# Side-chain swaps in a nanobody against a MerR family regulator

The target is a MerR family transcriptional regulator from Pseudomonadota.

Target sequence: MTTHIAEGVWLNTSDICSFDHLVEVSGLTRDDLSDLIEAGIIEPSNQDPGNYFFYTHCIVIARTARRLRDDFELDSHGLALTLKLLDRIDRLETELADAQARLGMSRHAGR

Starting nanobody, numbered sequentially rather than by an antibody scheme: QVQLVESGGGLVQPGRSLRLSCAASGYGFDILNMAWYRQAPGKQRELVASIGWNGRTNYADSVKGRFTISRDNGKNTVYLQMNSLKPEDTAVYYCNVRSINYWGQGTQVTVSS

Backbone model:
């Protein structure tokens, strides 16, 4: 028990899973997952390509990737771009919140 | 259009627990970065906890170790488990979609002896 209450799809970052397990639980093909790894979207926790392991938060990313690919009929390039943009937005929003806290500002409510 | 409904607030004694829920409607919940904010009377709204589309979490220092944010993408819901509540946690708690800056109506949490 760490940062998440187990119910549904969310997981903590201290657990790891294998490549085969990630394929099984995400619904991506092995080629899809390999493409995401090569694009830097899903990062292995280790440096052994013949036996990659992943932090379990990668399951959340992979399941979202499968949904986006399927719902919007994205090819591998479109999927990679979309996921990179989502990650960039998350990082920018975090940086913005941190900067606003240091200036004594808070996020605007509504409007 | 995203709609947010918070629930789970109430009046509790110090040391007790509450779990807040935020049910979201609309397409694409799993790509949203979600947060809980709170606002006490006379204070500015402050971030309590956030959870990214990728499962990454962050917590305000004042709640670390006591509060846990989580999400269930199958139910379009974000949770805030609040343990070891203190009078200082008294506030209106708001669910927030960060990327499009949508807010719920808020749920009151009151911790009093």
């Amino acid at each position: 028990m760490t940062t998440h209450i187990a119910e549904g799809v969310w997981l903590n970052t201290s657990d790891i899973c294998s490549f085969d397990h990630l394929v099984e639980v995400s619904g991506l093909t092995r080629d899809d997952l390999s493409d995401l790894i090569e694009a830097g979207i899903i990062e292995p926790s280790n440096q052994d390509p013949g036996n990659y392991f992943f932090y379990t938060h990668c399951i959340v990313i992979a399941r979202t990737a499968r949904r986006l690919r399927d719902d919007f009929e994205l090819d591998s390039h479109g999927l990679a771009l979309t996921l990179k943009l989502l990650d960039r937005i998350d990082r920018l929003e975090t940086e913005l919140a941190d900067a606003q806290a240091r200036l004594g500002m808070s996020r605007h409510a509504g409007r | 259009q995203v709609q947010l409904v918070e629930s789970g607030g109430g009046l509790v004694q110090p040391g007790r627990s509450l779990r807040l829920s935020c049910a979201a409607s609309g397409y694409g919940f799993d790509i949203l970065n979600m947060a809980w904010y709170r606002q006490a009377p006379g204070k500015q709204r402050e971030l309590v906890a956030s959870i990214g589309w990728n499962g990454r979490t962050n917590y305000a220092d004042s709640v670390k170790g006591r509060f846990t944010i989580s999400r269930d993408n199958g139910k379009n819901t974000v949770y805030l488990q609040m343990n070891s509540l203190k009078p200082e946690d008294t506030a209106v708690y708001y669910c927030n979609v960060r990327s499009i800056n949508y807010w719920g109506q808020g749920t009151q949490v009151t911790v009093s002896s």

Every structure and binding outcome here is a computed prediction, untested by experiment.

## I31T

The I31T variant is predicted to gain affinity for the target. In the binder's CDR1, Ile31 rests against target Leu68 and Leu86, and the smaller threonine keeps both contacts. Next door, binder Asp30 gains a hydrogen bond to target Thr64, so the benefit may come from letting the loop settle against that helix. This design becomes the template, the sequence on which further swaps are made.

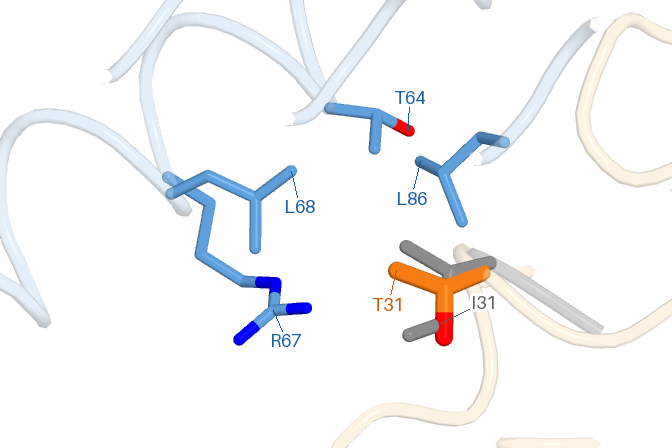
I31T beside target Thr64, Arg67, Leu68 and Leu86, with the old side chain gray, the new one orange and the target's residues blue. In every panel, a dashed line is a polar contact in that particular model; a bond that most other predictions lack is treated as absent in the text.

## I100T

For the I100T variant, the prediction is no gain and no loss. Neither isoleucine nor threonine makes a lasting target contact from this CDR3 position. Neighboring binder Ser99 loses its backbone hydrogen bond to target Glu93, at no evident cost. The template keeps Ile100.

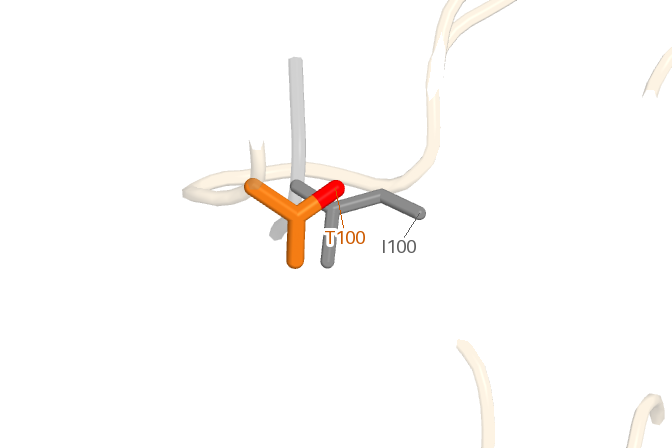
I100T, with no target residue near enough to be drawn.

## G28R

Under G28R, predicted binding is worse. Gly28 in CDR1 only grazes target Arg67. Arginine forms a salt bridge with target Asp71, but it also brings a positive charge close to Arg67. Meanwhile, binder Tyr27 loses its hydrogen bonds to both residues and its contact with target Phe72. The new bridge apparently cannot pay for the repulsion and the disturbed neighbor, so Gly28 stays.

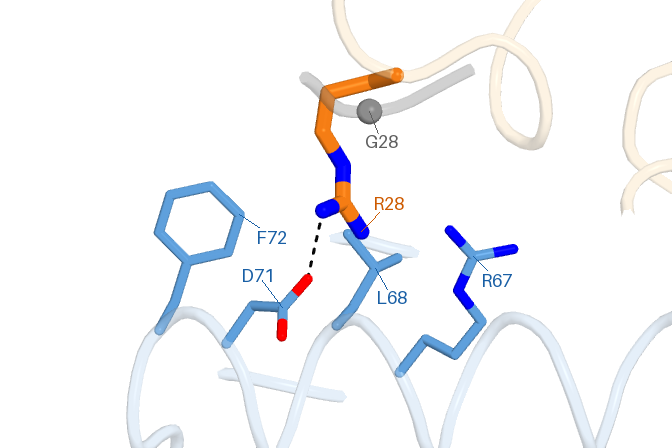
G28R beside target Arg67, Leu68, Asp71 and Phe72.

## T57R

Following T57R, the target is expected to be bound about as well as by the template. Thr57 in CDR2 brushes target Leu11, and arginine adds only a faint contact with target Thr13. Extra reach seems to buy little without a firm partner, and the swap is not kept.

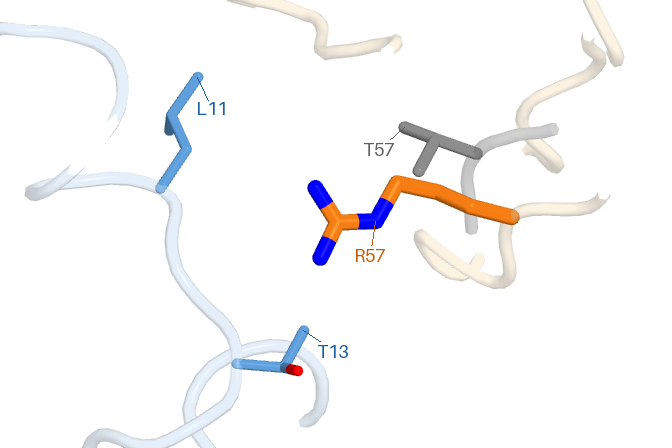
T57R near target Leu11 and Thr13.

## S99F

The predicted verdict on S99F is a large loss. Ser99 in CDR3 hydrogen-bonds through its backbone to target Glu93. With phenylalanine, the complex cannot be modelled reliably, leaving no new contacts to interpret. A bulky ring may simply not fit where the loop approaches the helix. Ser99 stays.

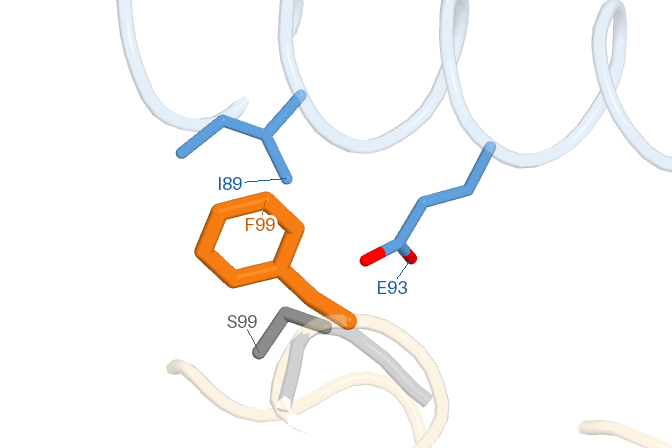
S99F laid onto the template's pose, near target Ile89 and Glu93.

## G55D

The G55D variant should gain affinity, according to the prediction. Gly55 in CDR2 only skims target Val9, Leu11 and Val60, whereas aspartate sits firmly against Val60. In the binder's framework, Gln44 also picks up a contact with target Arg107. Valine offers a charge no partner, so the gain plausibly reflects added contact surface or a steadier loop. G55D joins I31T in the template.

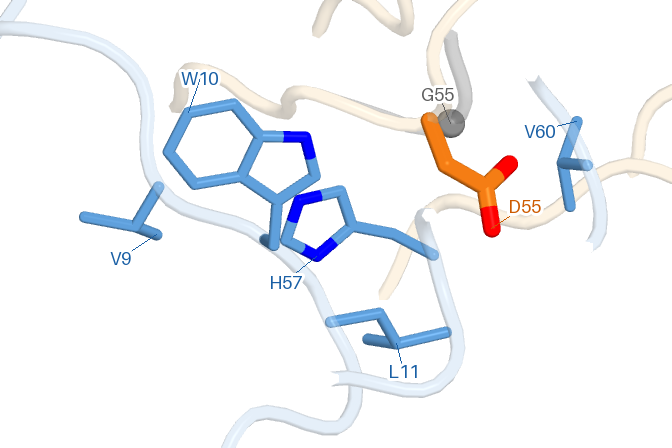
G55D among target Val9, Trp10, Leu11, His57 and Val60.

## T31D

The T31D variant is one to drop, with far worse predicted binding. Binder Thr31 lies against target Leu68 and Leu86, and aspartate there yields no trustworthy binding arrangement. Isoleucine and threonine both offer these leucines nonpolar surface, while a carboxylate would probably have to shed water with nothing in return.

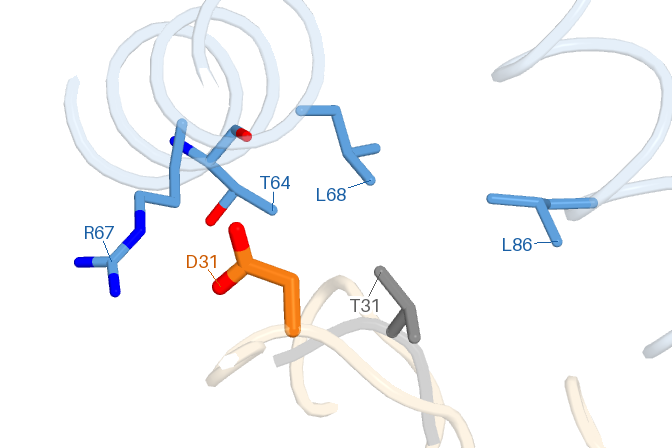
T31D beside target Thr64, Arg67, Leu68 and Leu86.

## R56N

Under R56N, modelled binding is worse. Arg56 in CDR2, which forms a salt bridge with target Asp90 in the starting design, lies against target Gly8 and Trp10 in this template. Asparagine gives up those contacts and only just reaches Asp90. The binder shifts, and its Gln44 leaves target Arg107. Arginine's length and charge likely both help here, and it stays.

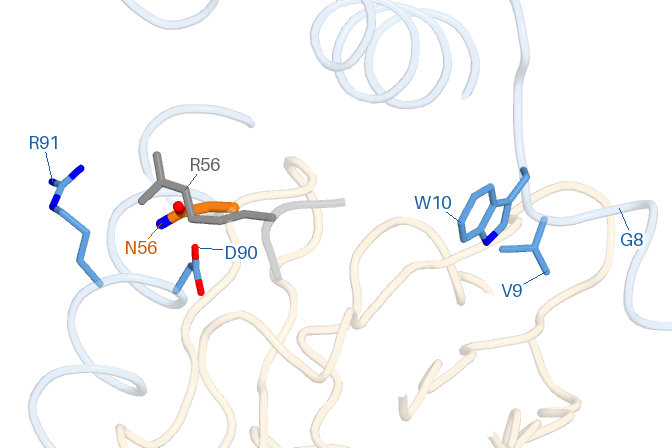
R56N with target Gly8, Val9, Trp10, Asp90 and Arg91.

## S99R

Following S99R, the target is predicted to be bound far worse than by the template. Binder residue 99 keeps its backbone hydrogen bond to target Glu93, but the binder moves, and its Trp53 loses a hydrogen bond to the backbone of target Leu86. Arginine might look attractive beside a glutamate, yet its bulk seems to matter more, as with phenylalanine. The swap is discarded.

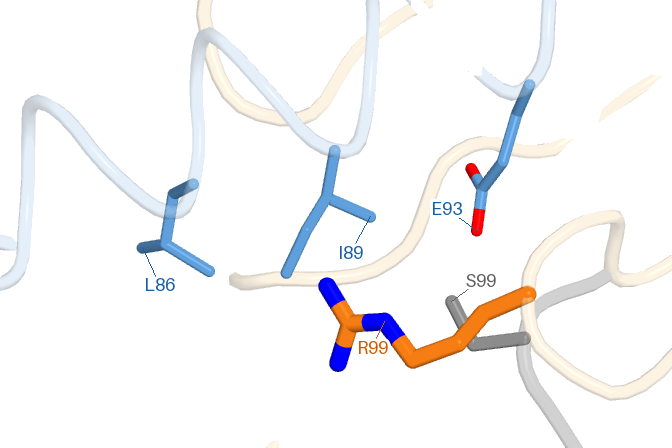
S99R near target Leu86, Ile89 and Glu93.

## R98L

For R98L, the computed verdict is a gain. Arg98 in CDR3 makes only glancing contact with target Glu93, Thr94 and Ala97, while leucine nestles against Glu93 and Ala97. Even a glutamate has a nonpolar stem that a leucine can cover.

Binder Ser99 trades its earlier backbone bond for a hydrogen bond to the backbone of Glu93, and it now meets target Leu96. Binder Asn54 gains a hydrogen bond to target Asp90, although binder Gln44 loses target Arg107. The compact leucine appears to seat CDR3 more closely along the helix. The template now carries I31T+G55D+R98L.

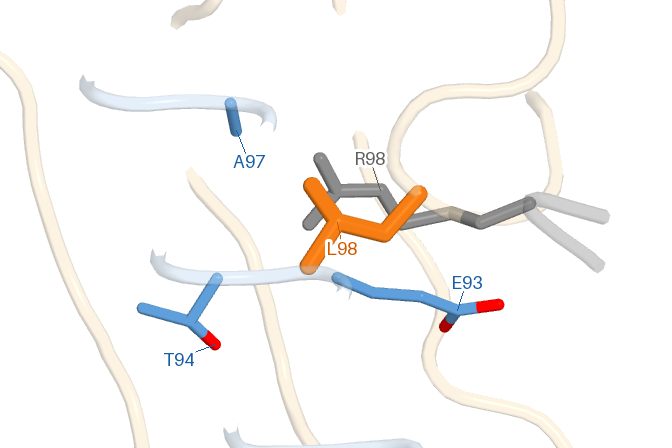
R98L beside target Glu93, Thr94 and Ala97.

## S99R alongside Leu98

On the updated template, the S99R variant is expected to lose a great deal of affinity. Binder Ser99 here hydrogen-bonds to the backbone of target Glu93 and Ala97 and touches target Leu96. Arginine replaces all of this with simple contact against Glu93, and binder Asn54 loses its bond to target Asp90. Having leucine next door does not appear to make room, so Ser99 stays.

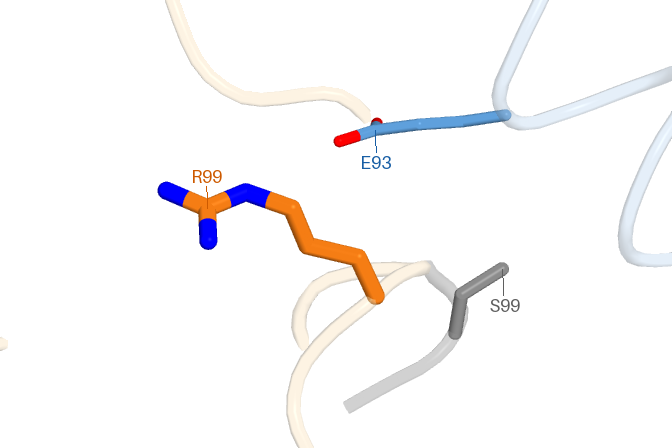
S99R near target Glu93, with the previous binder laid onto the new pose.

## W53Q

The W53Q variant is set aside, as it is predicted to bind far worse. Trp53 in CDR2 spreads its rings across target Ile61, Thr64, Leu83 and Leu86, a largely hydrophobic patch spanning two helices. With glutamine, no dependable model of the complex emerges. A narrower, polar side chain presumably cannot cover that surface.

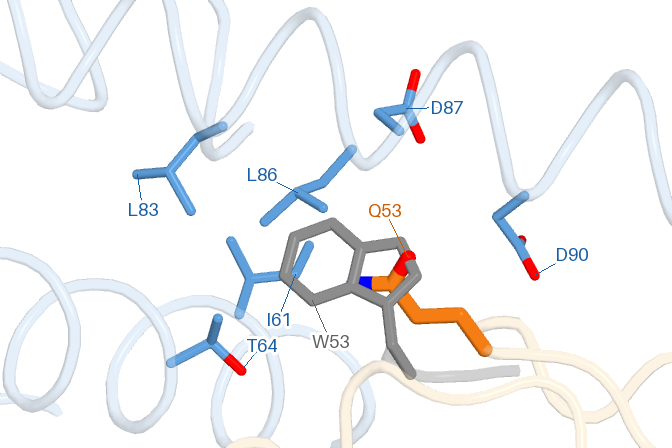
W53Q with target Ile61, Thr64, Leu83, Leu86, Asp87 and Asp90.

## T31R

Under T31R, predicted binding is far worse. In place of binder Thr31, which contacts target Leu68 and Leu86, arginine leaves the binder without a credible placement. Both charges have now fared badly here, suggesting that the site prefers a modest, uncharged side chain. Thr31 stays.

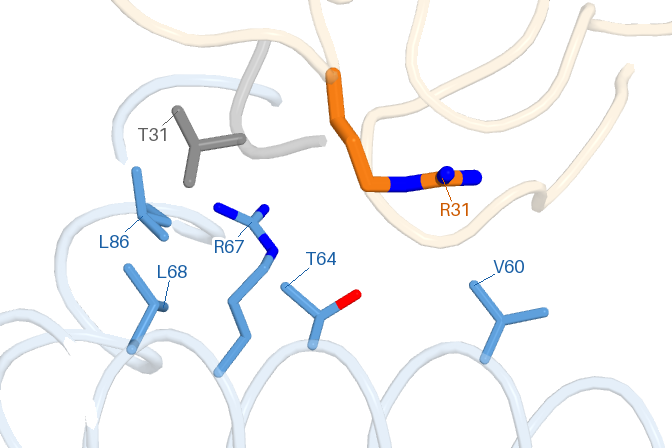
T31R among target Val60, Thr64, Arg67, Leu68 and Leu86.

## N54Q

Following N54Q, the target is expected to be bound worse than by the template. Asn54 in CDR2 touches target Ile61 and hydrogen-bonds to target Asp90. Glutamine, one carbon longer, keeps Ile61 but bonds to target Asp87 instead, and binder Ser99 loses its bond to the backbone of target Ala97. The amide is unchanged, so reach is the likely problem. Asn54 stays.

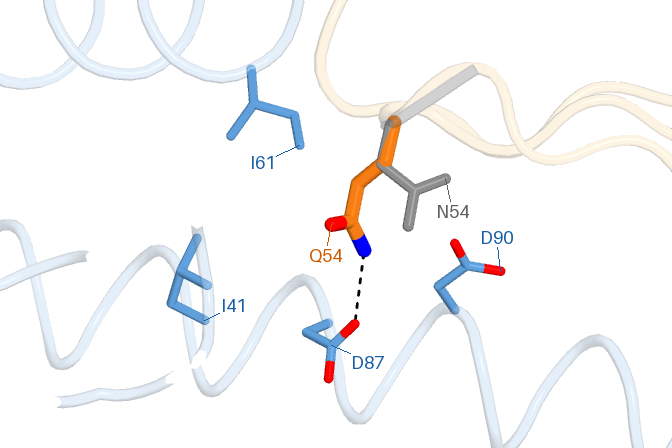
N54Q near target Ile41, Ile61, Asp87 and Asp90.

## W53R

The modelled verdict on W53R is a large loss. Binder Trp53 covers target Ile61, Thr64, Leu83 and Leu86, and with arginine the position of the binder becomes too uncertain to read. Arginine is long, and target Asp87 and Asp90 are nearby, but like glutamine it lacks the broad nonpolar face this patch seems to need. Trp53 stays.

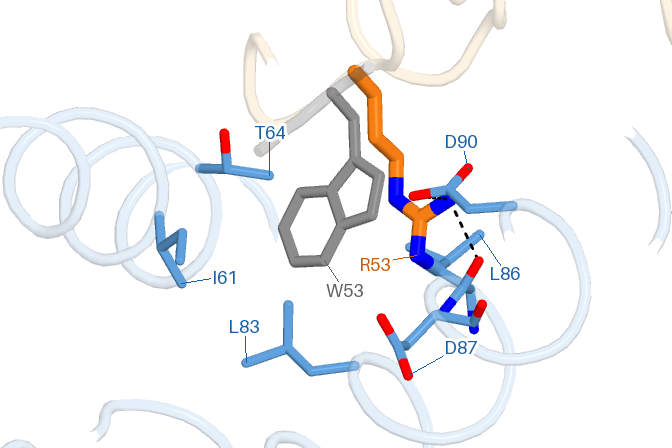
W53R with target Ile61, Thr64, Leu83, Leu86, Asp87 and Asp90.

## D30Y

The D30Y variant is predicted to lose affinity. Asp30 in CDR1 lies against target Thr64 and Arg67, hydrogen-bonding to the first and forming a salt bridge with the second. Tyrosine still touches both, reaches target Leu68 and bonds to target Asp71, but forfeits aspartate's polar links.

The binder also shifts: its Tyr27 loses the bonds to Arg67 and Asp71, and its Thr31 loses Leu68. As with G28R, the newcomer seems to gain partners at its neighbors' expense. Asp30 stays.

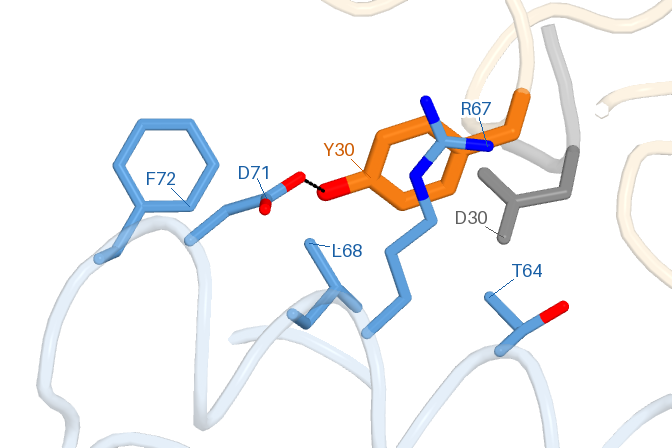
D30Y beside target Thr64, Arg67, Leu68, Asp71 and Phe72.

## V97R

The V97R variant brings neither gain nor loss in predicted binding. Valine and arginine at this CDR3 position both make only marginal contact with target Glu93. The opposite charges form no salt bridge, which may be why so little changes. The template keeps Val97.

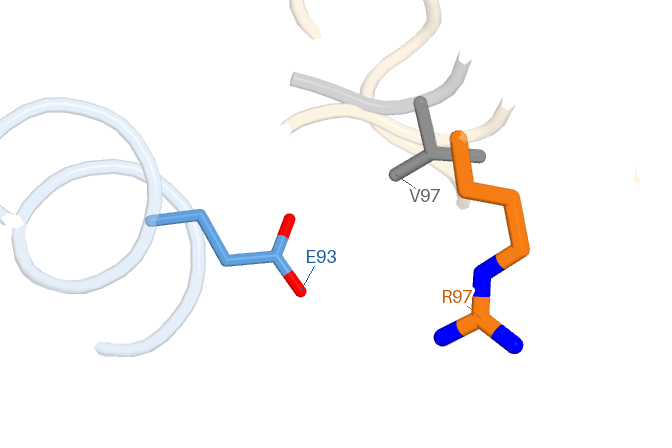
V97R near target Glu93.

## S99Y

Under S99Y, computed binding is far worse. Like binder Ser99, tyrosine hydrogen-bonds to the backbone of target Glu93 and Ala97 and touches target Leu96. It even adds close contact with Glu93 and Ala97, although binder Leu98 loses Ala97. These contacts do not explain so large a drop, but the result matches the other bulky swaps at this position. Ser99 stays.

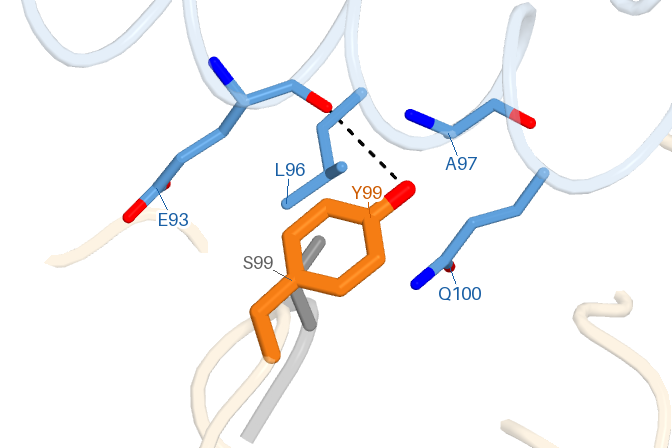
S99Y with target Glu93, Leu96, Ala97 and Gln100, the previous binder laid onto the new pose.

## G52R

Following G52R, the target is predicted to be bound far worse than by the template. Gly52 in CDR2 has no consistent target contact, yet arginine there leaves no convincing model of the complex. Contacts offer no explanation, though a large side chain could crowd the interface or distort the loop carrying binder Trp53. Gly52 stays.

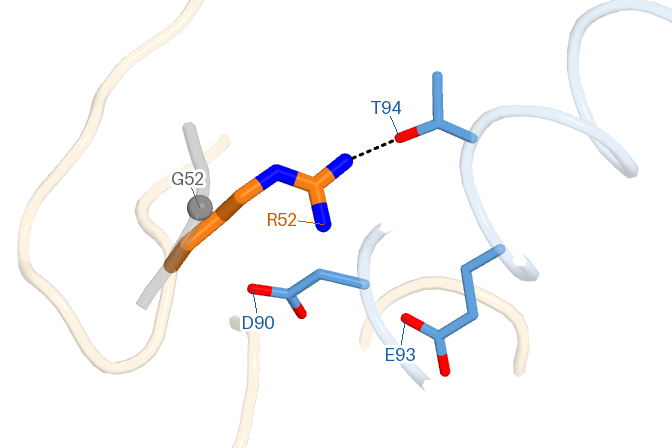
G52R near target Asp90, Glu93 and Thr94.

## The resulting design

The best design overall is I31T+G55D+R98L. It is predicted to bind far better than the starting nanobody, and its interface is modelled with confidence.

Final sequence: QVQLVESGGGLVQPGRSLRLSCAASGYGFDTLNMAWYRQAPGKQRELVASIGWNDRTNYADSVKGRFTISRDNGKNTVYLQMNSLKPEDTAVYYCNVLSINYWGQGTQVTVSS

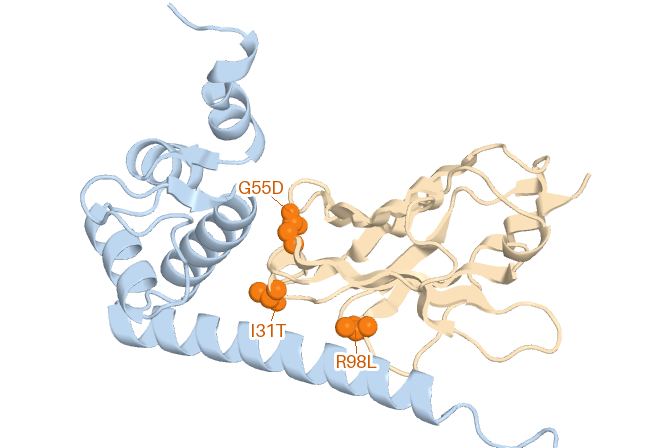
The whole final complex, with the target pale blue, the binder pale orange and the side chains that differ from the start as orange spheres.

## What this target wants from a binder

The predictions favor nonpolar cover at the center of a helical surface. Binder Trp53 supplies a broad aromatic face for target Ile61, Thr64, Leu83 and Leu86, and binder position 31 suits a modest, uncharged residue against target Leu68 and Leu86, with threonine ahead of isoleucine.

Around that center, they favor well-placed polar groups. Binder Tyr27 bonds to target Arg67 and Asp71 and touches Phe72, while binder Asp30 engages target Thr64 and Arg67. Target Asp90 takes a hydrogen bond from binder Asn54 and, in the final model, a salt bridge from binder Arg56. Binder Asn33, never varied, contacts target Asp90 and bonds to Glu93, and binder Asp55 adds contact with target Val60.

In CDR3, the models prefer leucine at binder position 98, against target Glu93 and Ala97, followed by a small serine that bonds to the helix backbone. Binder positions 57, 97 and 100 are indifferent to the swaps tried.

The predictions argue against charge at binder position 31, polar replacements for Trp53, bulk at 52 or 99, a longer amide at 54 and a shorter side chain at 56. They also disfavor large residues at 28 or 30, whose new contacts come with the loss of those Tyr27 already makes.